The target is a bacteriophage protein, or possibly one domain of it. Its binding site is a largely helical surface where exposed leucines and an isoleucine lie among charged side chains, many of them arginines.

Target sequence: MELHELVIEMKLLERRLTLYEEKYGILSEDFYEALMAGKLSRFDEYDETRTDFTRWKGIYETWKRRKKEYDQKLKQQEITEVLRFQPAY

Starting design, a 67-residue minibinder: PPPLSPSVLLSIYLEILKEVMSVNNRLNKELEEEQGGPLDEEDQEEWKKQAVELAEEIFLDFVKAQQ

Predicted starting complex, target first:
């Protein structure tokens, strides 16, 4: 199911975001806000943070796109039609 | 109802794993396109590990729902 696939995608992205959040001690939303405001540019001189921050940004932006898709699909469908449920016999 | 046999449970687990790994591979390709190059081998291994753990979590939730 397409909505089910989005849930899996978002869960994988959230697990990846958690790795960065644990490494750097800040939640992804706050990291992204600071990054886009230009507050983190001094970390560009370090290979590790430059690489990590670029990847973290990309993962978070992908998560936002999937969240938007999820919200749009849920608006278009009733949750009773998209819930995955298999009754016991 | 009778409990699912070990062979049926294995089949269900493998289908879940196949789906989650397919999604993981698709996400990795999207991220490689955005960064303009292949992902680090250490990152790929970690993300594979995370995908396997998710598949196991989904499978265990399914098993609990059958009780």
């Amino acid at each position: 199911m397409e909505l089910h696939e989005l849930v899996i995608e978002m869960k994988l992205l959230e697990r990846r975001l958690t790795l960065y959040e644990e490494k750097y001690g800040i939640l992804s939303e706050d990291f992204y806000e600071a990054l886009m405001a230009g507050k983190l540019s001094r970390f560009d001189e370090y290979d590790e943070t430059r690489t990590d921050f670029t990847r973290w940004k990309g993962i978070y932006e992908t998560w936002k796109r999937r969240k938007k898709e999820y919200d749009q699909k849920l608006k278009q469908q009733e949750i009773t039609e998209v819930l995955r449920f298999q009754p016991a016999y | 109802p009778p409990p699912l046999s070990p062979s049926v449970l294995l089949s269900i687990y493998l289908e879940i794993l196949k789906e989650v790994m397919s999604v993981n591979n698709r996400l990795n390709k999207e991220l490689e396109e955005e960064q303009g190059g292949p992902l680090d081998e250490e990152d790929q291994e970690e993300w594979k590990k995370q995908a396997v753990e998710l598949a196991e979590e989904i499978f265990l939730d399914f098993v609990k729902a059958q009780q």

The binder meets this site with two helices joined by a loop. The first lays Val20, Val23 and Leu27 against the target's hydrophobic patch of Ile8, Leu12 and Leu13, while the second offers acidic side chains to target Arg15 and Arg55. All structures and binding outcomes here are computed, with none checked by experiment. Each variant is built on, and compared with, the best design so far, called the incumbent.

## Variant 1

Suppose Q50L is present. Is the design predicted to become a poorer binder?

No, about as good as before. On the second helix, Gln50 rests against target Arg15, and leucine also reaches Arg16 and Leu19. The wider contact brings no clear gain, so the starting design stays.

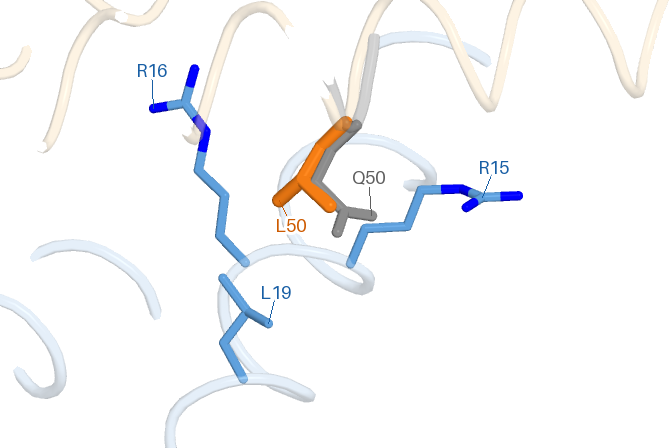
Q50L beside target Arg15, Arg16 and Leu19, with the old side chain gray, the new one orange and target residues blue. Only one of the repeated predictions is pictured each time, with dashes for its possible hydrogen bonds; the text counts only contacts that most of the models share.

## Variant 2

Is the predicted effect of Q35S, E46D and E53R on affinity positive, negative or null?

Essentially null. Binder Ser35 and Asp46 only graze the target, and E53R turns a salt bridge with target Arg15 into a meeting of like charges. A new backbone hydrogen bond from binder Pro38 to target Arg55 may compensate. None of the changes is kept.

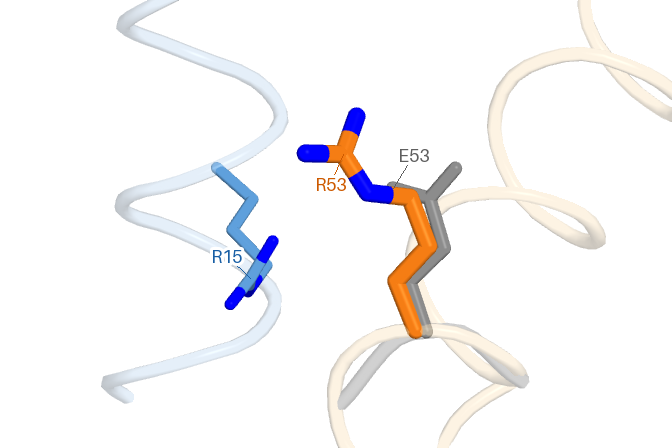
E53R beside target Arg15.

## Variant 3

Would V20T, L27F and L54Y leave the design binding any differently from the incumbent?

Yes, far more weakly, by prediction. All three original side chains touch target Leu12. A polar group and two bulky rings may fit this patch poorly, but the variant cannot be placed reliably on the target, so contacts cannot settle the cause. It is discarded.

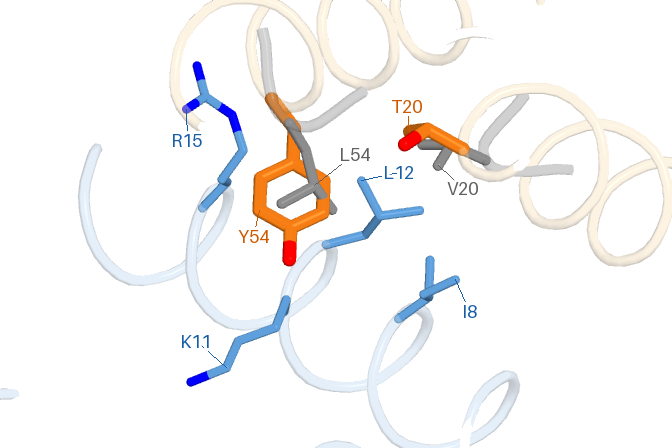
L54Y and V20T with target Ile8, Lys11, Leu12 and Arg15.

## Variant 4

Do N28D, W47N and Q50L confer improved recognition of the target?

Yes, predicted recognition improves. On the first helix, Asp28 converts a hydrogen bond with target Arg16 into a salt bridge. On the second, Asn47 keeps tryptophan's contact with that arginine but gives up target Leu19, which binder Leu50 now covers. Since Q50L alone is neutral, the new charge pair is a plausible contributor, though it is not isolated. All three changes carry forward.

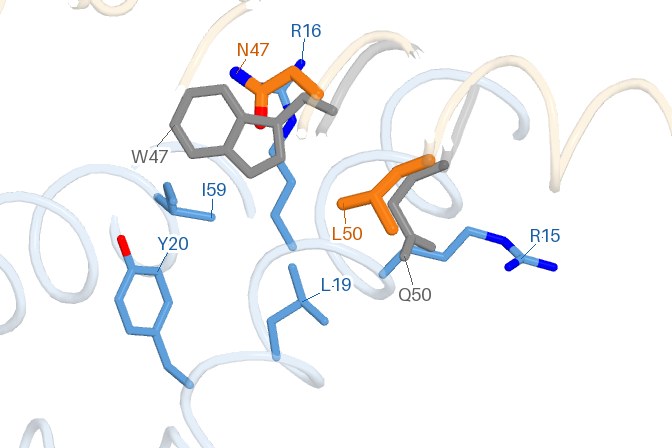
Q50L and W47N with target Arg15, Arg16, Leu19, Tyr20 and Ile59.

## Variant 5

Are V23I, E30L and L39Y likely to hurt the interaction?

No, they are predicted to help. Binder Ile23, one carbon larger than valine, adds target Glu5 to its contacts with Ile8, Glu9 and Leu12. In the loop, Tyr39 leans on target Arg55, where leucine has no lasting contact. The added packing may outweigh the loss of salt bridges from binder Glu30 to target Arg65 and Arg66, and from binder Arg26 to target Glu9. This variant becomes the incumbent.

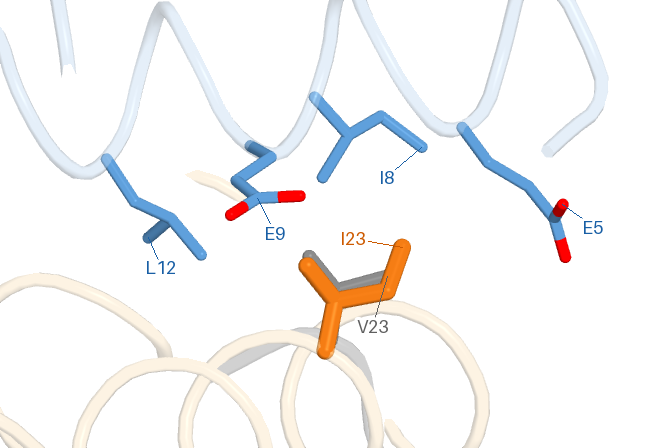
V23I with target Glu5, Ile8, Glu9 and Leu12.

## Variant 6

Is the variant with D28Q, L30D and L50Y predicted to improve on the incumbent?

No, it is a step backward. Binder Gln28 reduces the salt bridge with target Arg16 to a hydrogen bond, and binder Tyr50 touches only target Arg15, losing Arg16 and Leu19. Binder Asp30 gains a salt bridge with target Arg66, but the looser hold around Arg16 may matter more. The incumbent stays.

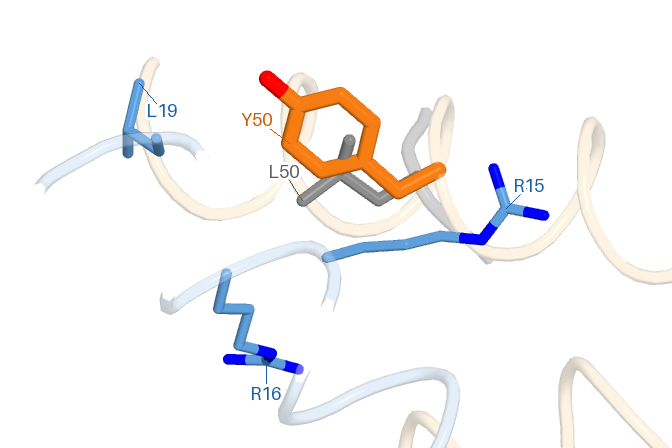
L50Y with target Arg15, Arg16 and Leu19.

## Variant 7

Suppose N24D, L50R and E57P are present. Is a poorer binder expected?

Yes, a poorer one. Binder Asp24 gains a salt bridge with target Arg16, but L50R puts a positive charge beside that same arginine. E57P removes a salt bridge with target Arg15, and proline may also distort the second helix. The three effects cannot be separated, and all the changes are dropped.

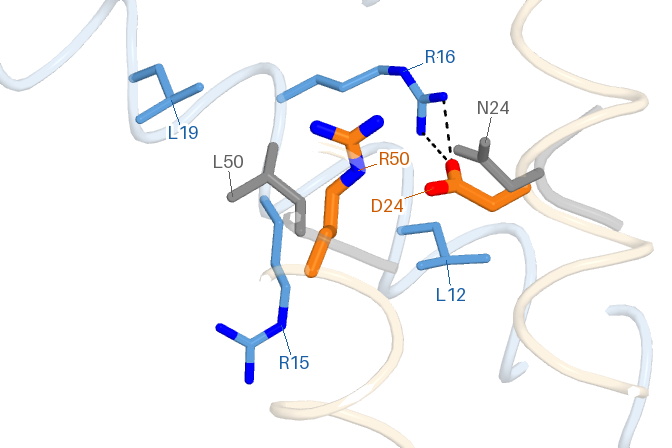
L50R and N24D with target Leu12, Arg15, Arg16 and Leu19.

## Variant 8

Is the computed effect of L27I on affinity positive, negative or null?

Roughly null. Isoleucine keeps this first-helix position against target Glu9, Leu13 and Arg16 and adds Leu12, while binder Val20 loses target Ile8. The packing seems rearranged more than improved, and leucine stays.

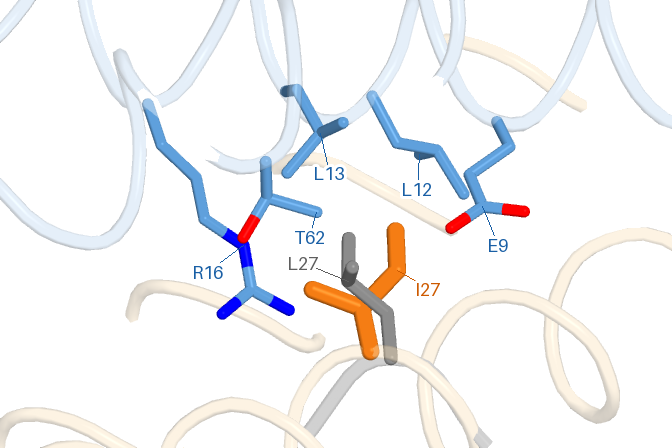
L27I with target Glu9, Leu12, Leu13, Arg16 and Thr62.

## Variant 9

Would G37M leave the design binding any differently from the incumbent?

Yes, it is predicted to bind more strongly. The loop glycine has no stable contact, whereas methionine lies against target Thr51, Thr54 and Arg55. Binder Gln35 also gains hydrogen bonds to the backbone of target Thr54 and Arg55, and the backbone of binder Pro38 bonds to that arginine. The long, flexible side chain probably helps seat the loop. G37M is kept.

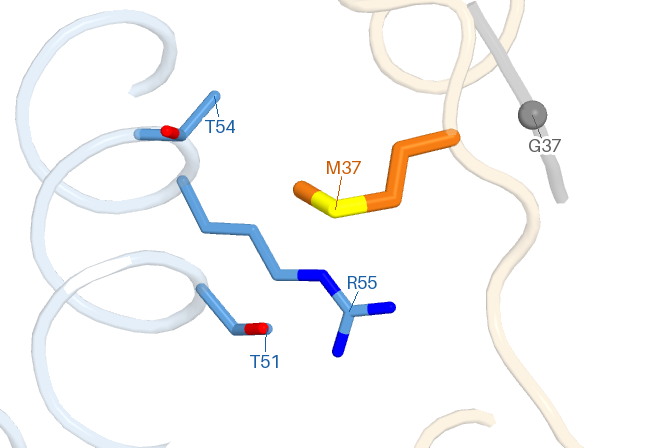
G37M with target Thr51, Thr54 and Arg55.

## Variant 10

Does E46Q confer improved recognition of the target?

No, modelled recognition is about the same. Glutamate and glutamine both rest on target Leu19 from the second helix, suggesting that this contact needs no charge. Glutamate stays.

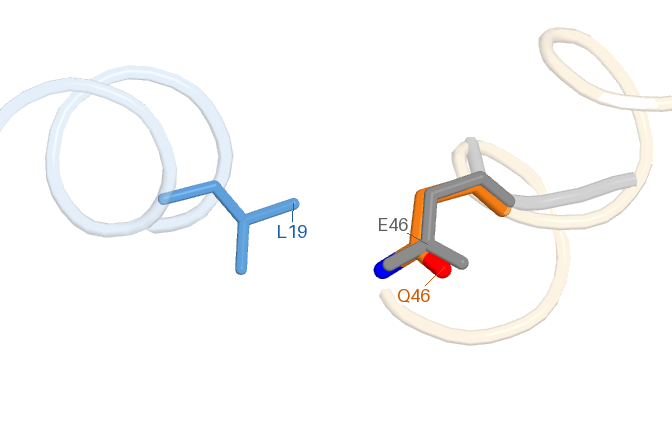
E46Q beside target Leu19.

## Variant 11

Is Q35A likely to hurt the interaction?

No, the predicted interaction hardly shifts. At the end of the first helix, alanine gives up the hydrogen bonds to the backbone of target Thr54 and Arg55. They may be worth little, or a new bond from binder Tyr39 to target Arg16 may offset them. The incumbent keeps glutamine.

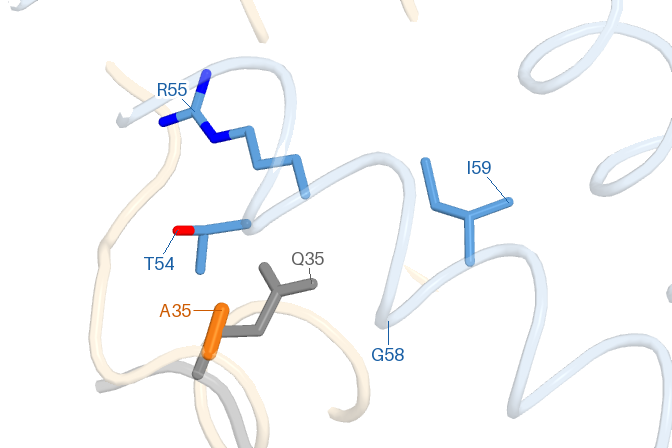
Q35A with target Thr54, Arg55, Gly58 and Ile59.

## Variant 12

Is the variant with R26A, L30F and L50A predicted to be an improvement?

No, it falls behind the incumbent. Binder Ala50 retains target Arg15 but loses Arg16 and Leu19, and binder Leu31 leaves target Ile59. R26A removes only marginal contacts, while L30F settles against target Thr62. Lost packing may explain the decline, though no single change can be blamed. None is kept.

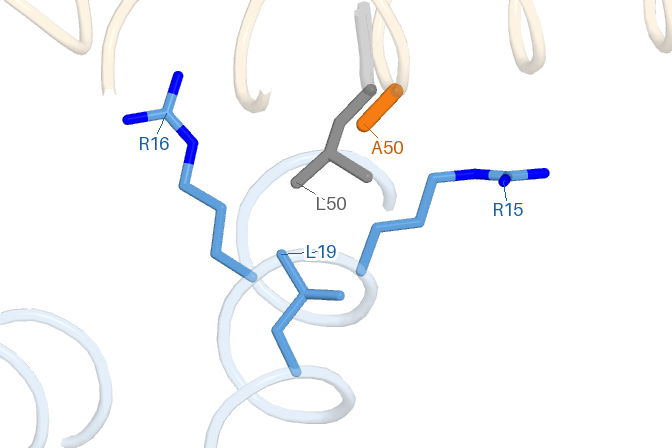
L50A with target Arg15, Arg16 and Leu19.

## Variant 13

Suppose P2S, L30E and Q35A are present. Does predicted binding become poorer?

No, it is about as good as before. Binder Glu30 recovers its salt bridges with target Arg65 and Arg66, Q35A again sheds its hydrogen bonds, and P2S lies outside the interface. With Q35A neutral alone, those bridges appear to offer little over leucine, perhaps because water competes for the charges. The incumbent stays.

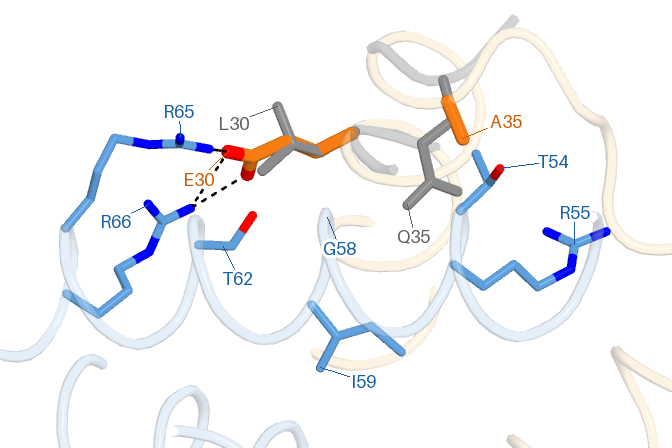
Q35A and L30E with target Thr54, Arg55, Gly58, Ile59, Thr62, Arg65 and Arg66.

## Variant 14

Is the expected effect of E53D on affinity positive, negative or null?

Close to null. The shorter aspartate only brushes target Arg15 and loses the salt bridge. That bridge seems dispensable, possibly because binder Glu57 pairs with the same arginine. The change is not adopted.

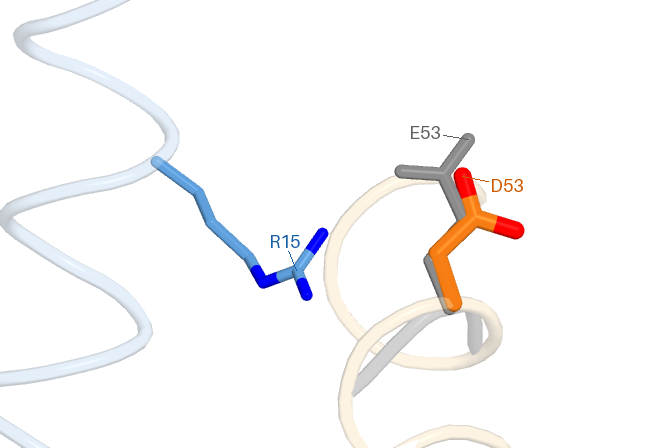
E53D beside target Arg15.

## Variant 15

Would Q35A, E41P and Q44K leave the design binding any differently?

No, essentially no differently in the prediction. Binder positions 41 and 44, early in the second helix, make no lasting target contact before or after. The hydrogen bonds of binder Gln35 disappear, as does the salt bridge from binder Asp43 to target Arg55, while binder Tyr39 again bonds to target Arg16, perhaps compensating. The incumbent remains.

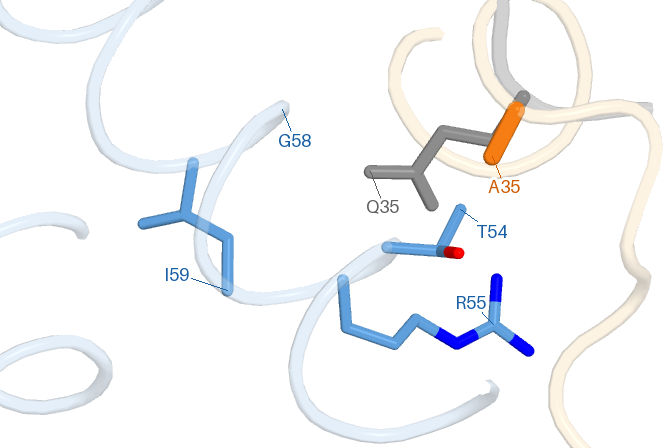
Q35A with target Thr54, Arg55, Gly58 and Ile59.

## Variant 16

Does N24V confer improved recognition of the target?

No, predicted recognition worsens. Valine touches target Leu12 but cannot replace asparagine's hydrogen bond to target Arg16. Binder Val20 also loses target Ile8, and binder Gln35 loses its bonds to the target backbone. This first-helix position appears to need a polar partner for the arginine, and asparagine stays.

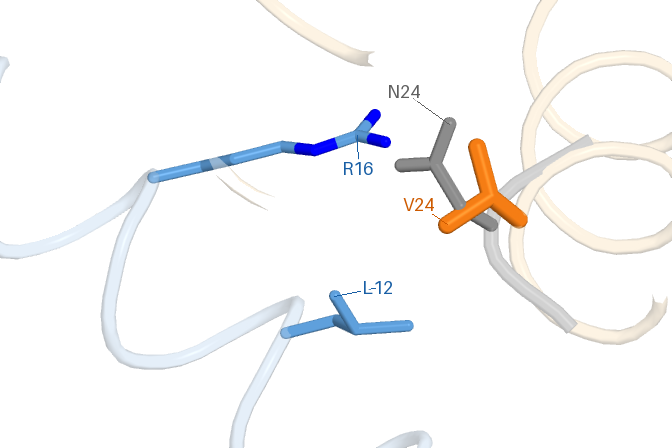
N24V with target Leu12 and Arg16.

## Variant 17

Are V20F, M37Y and E57Y likely to hurt the interaction?

Yes, they are predicted to hurt it badly. Binder Phe20 keeps target Ile8 but loses Leu12, binder Tyr37 holds only target Thr54, and E57Y abandons the salt bridge with target Arg15. Rigid rings may follow these surfaces poorly, although each one's share is unknown. The variant is discarded.

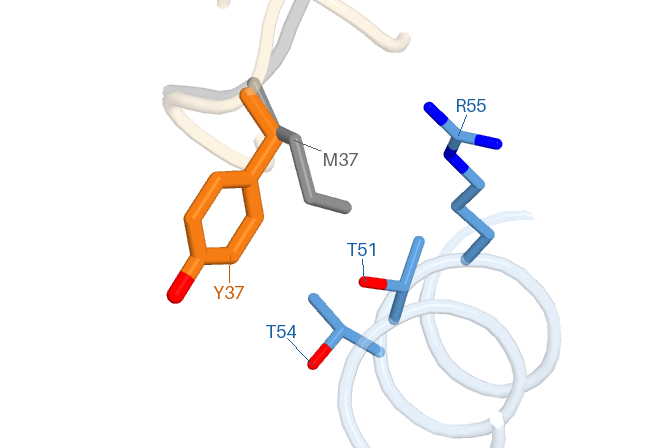
M37Y with target Thr51, Thr54 and Arg55.

## What the target asks of a binder

The best design is variant 9, which carries V23I, N28D, E30L, G37M, L39Y, W47N and Q50L. It is predicted to bind far better than the start, with a confidently modelled interface.

Final sequence: PPPLSPSVLLSIYLEILKEVMSINNRLDKLLEEEQGMPYDEEDQEENKKLAVELAEEIFLDFVKAQQ

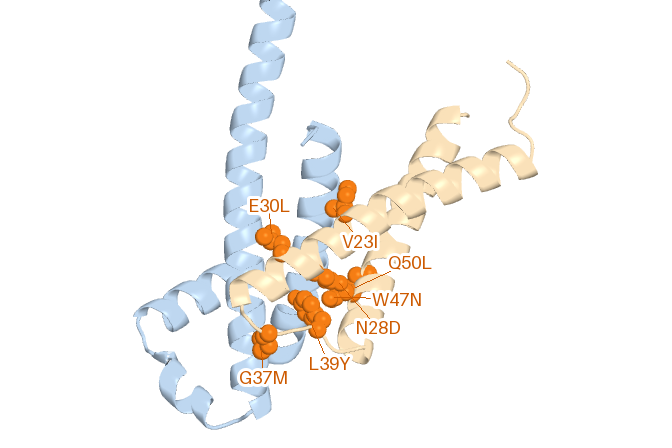
The final complex, with the target pale blue, the binder pale orange and side chains that differ from the start as orange spheres.

The predictions favor aliphatic side chains at binder positions 20, 23, 27 and 54, covering the patch around target Ile8, Leu12 and Leu13. Around target Arg16, they favor a hydrogen-bonding asparagine at 24 and, as a group, aspartate at 28, asparagine at 47 and leucine at 50. In the loop, methionine at 37 is the one gain traced to a single change, and it joins binder Tyr39 against target Arg55. Glutamate at 57 seems worth keeping opposite target Arg15, whereas binder positions 30, 35, 46 and 53 tolerate some variation.

The predictions disfavor trading the hydrogen bond at 24 for valine's packing. On the less certain evidence of combined changes, they also argue against aromatic rings at 20, 27, 37, 54 or 57, threonine at 20, proline at 57, and tyrosine, arginine or alanine at 50. Overall, they favor a close-fitting aliphatic core, polar and acidic partners for target Arg16, and a loop that rests on the target.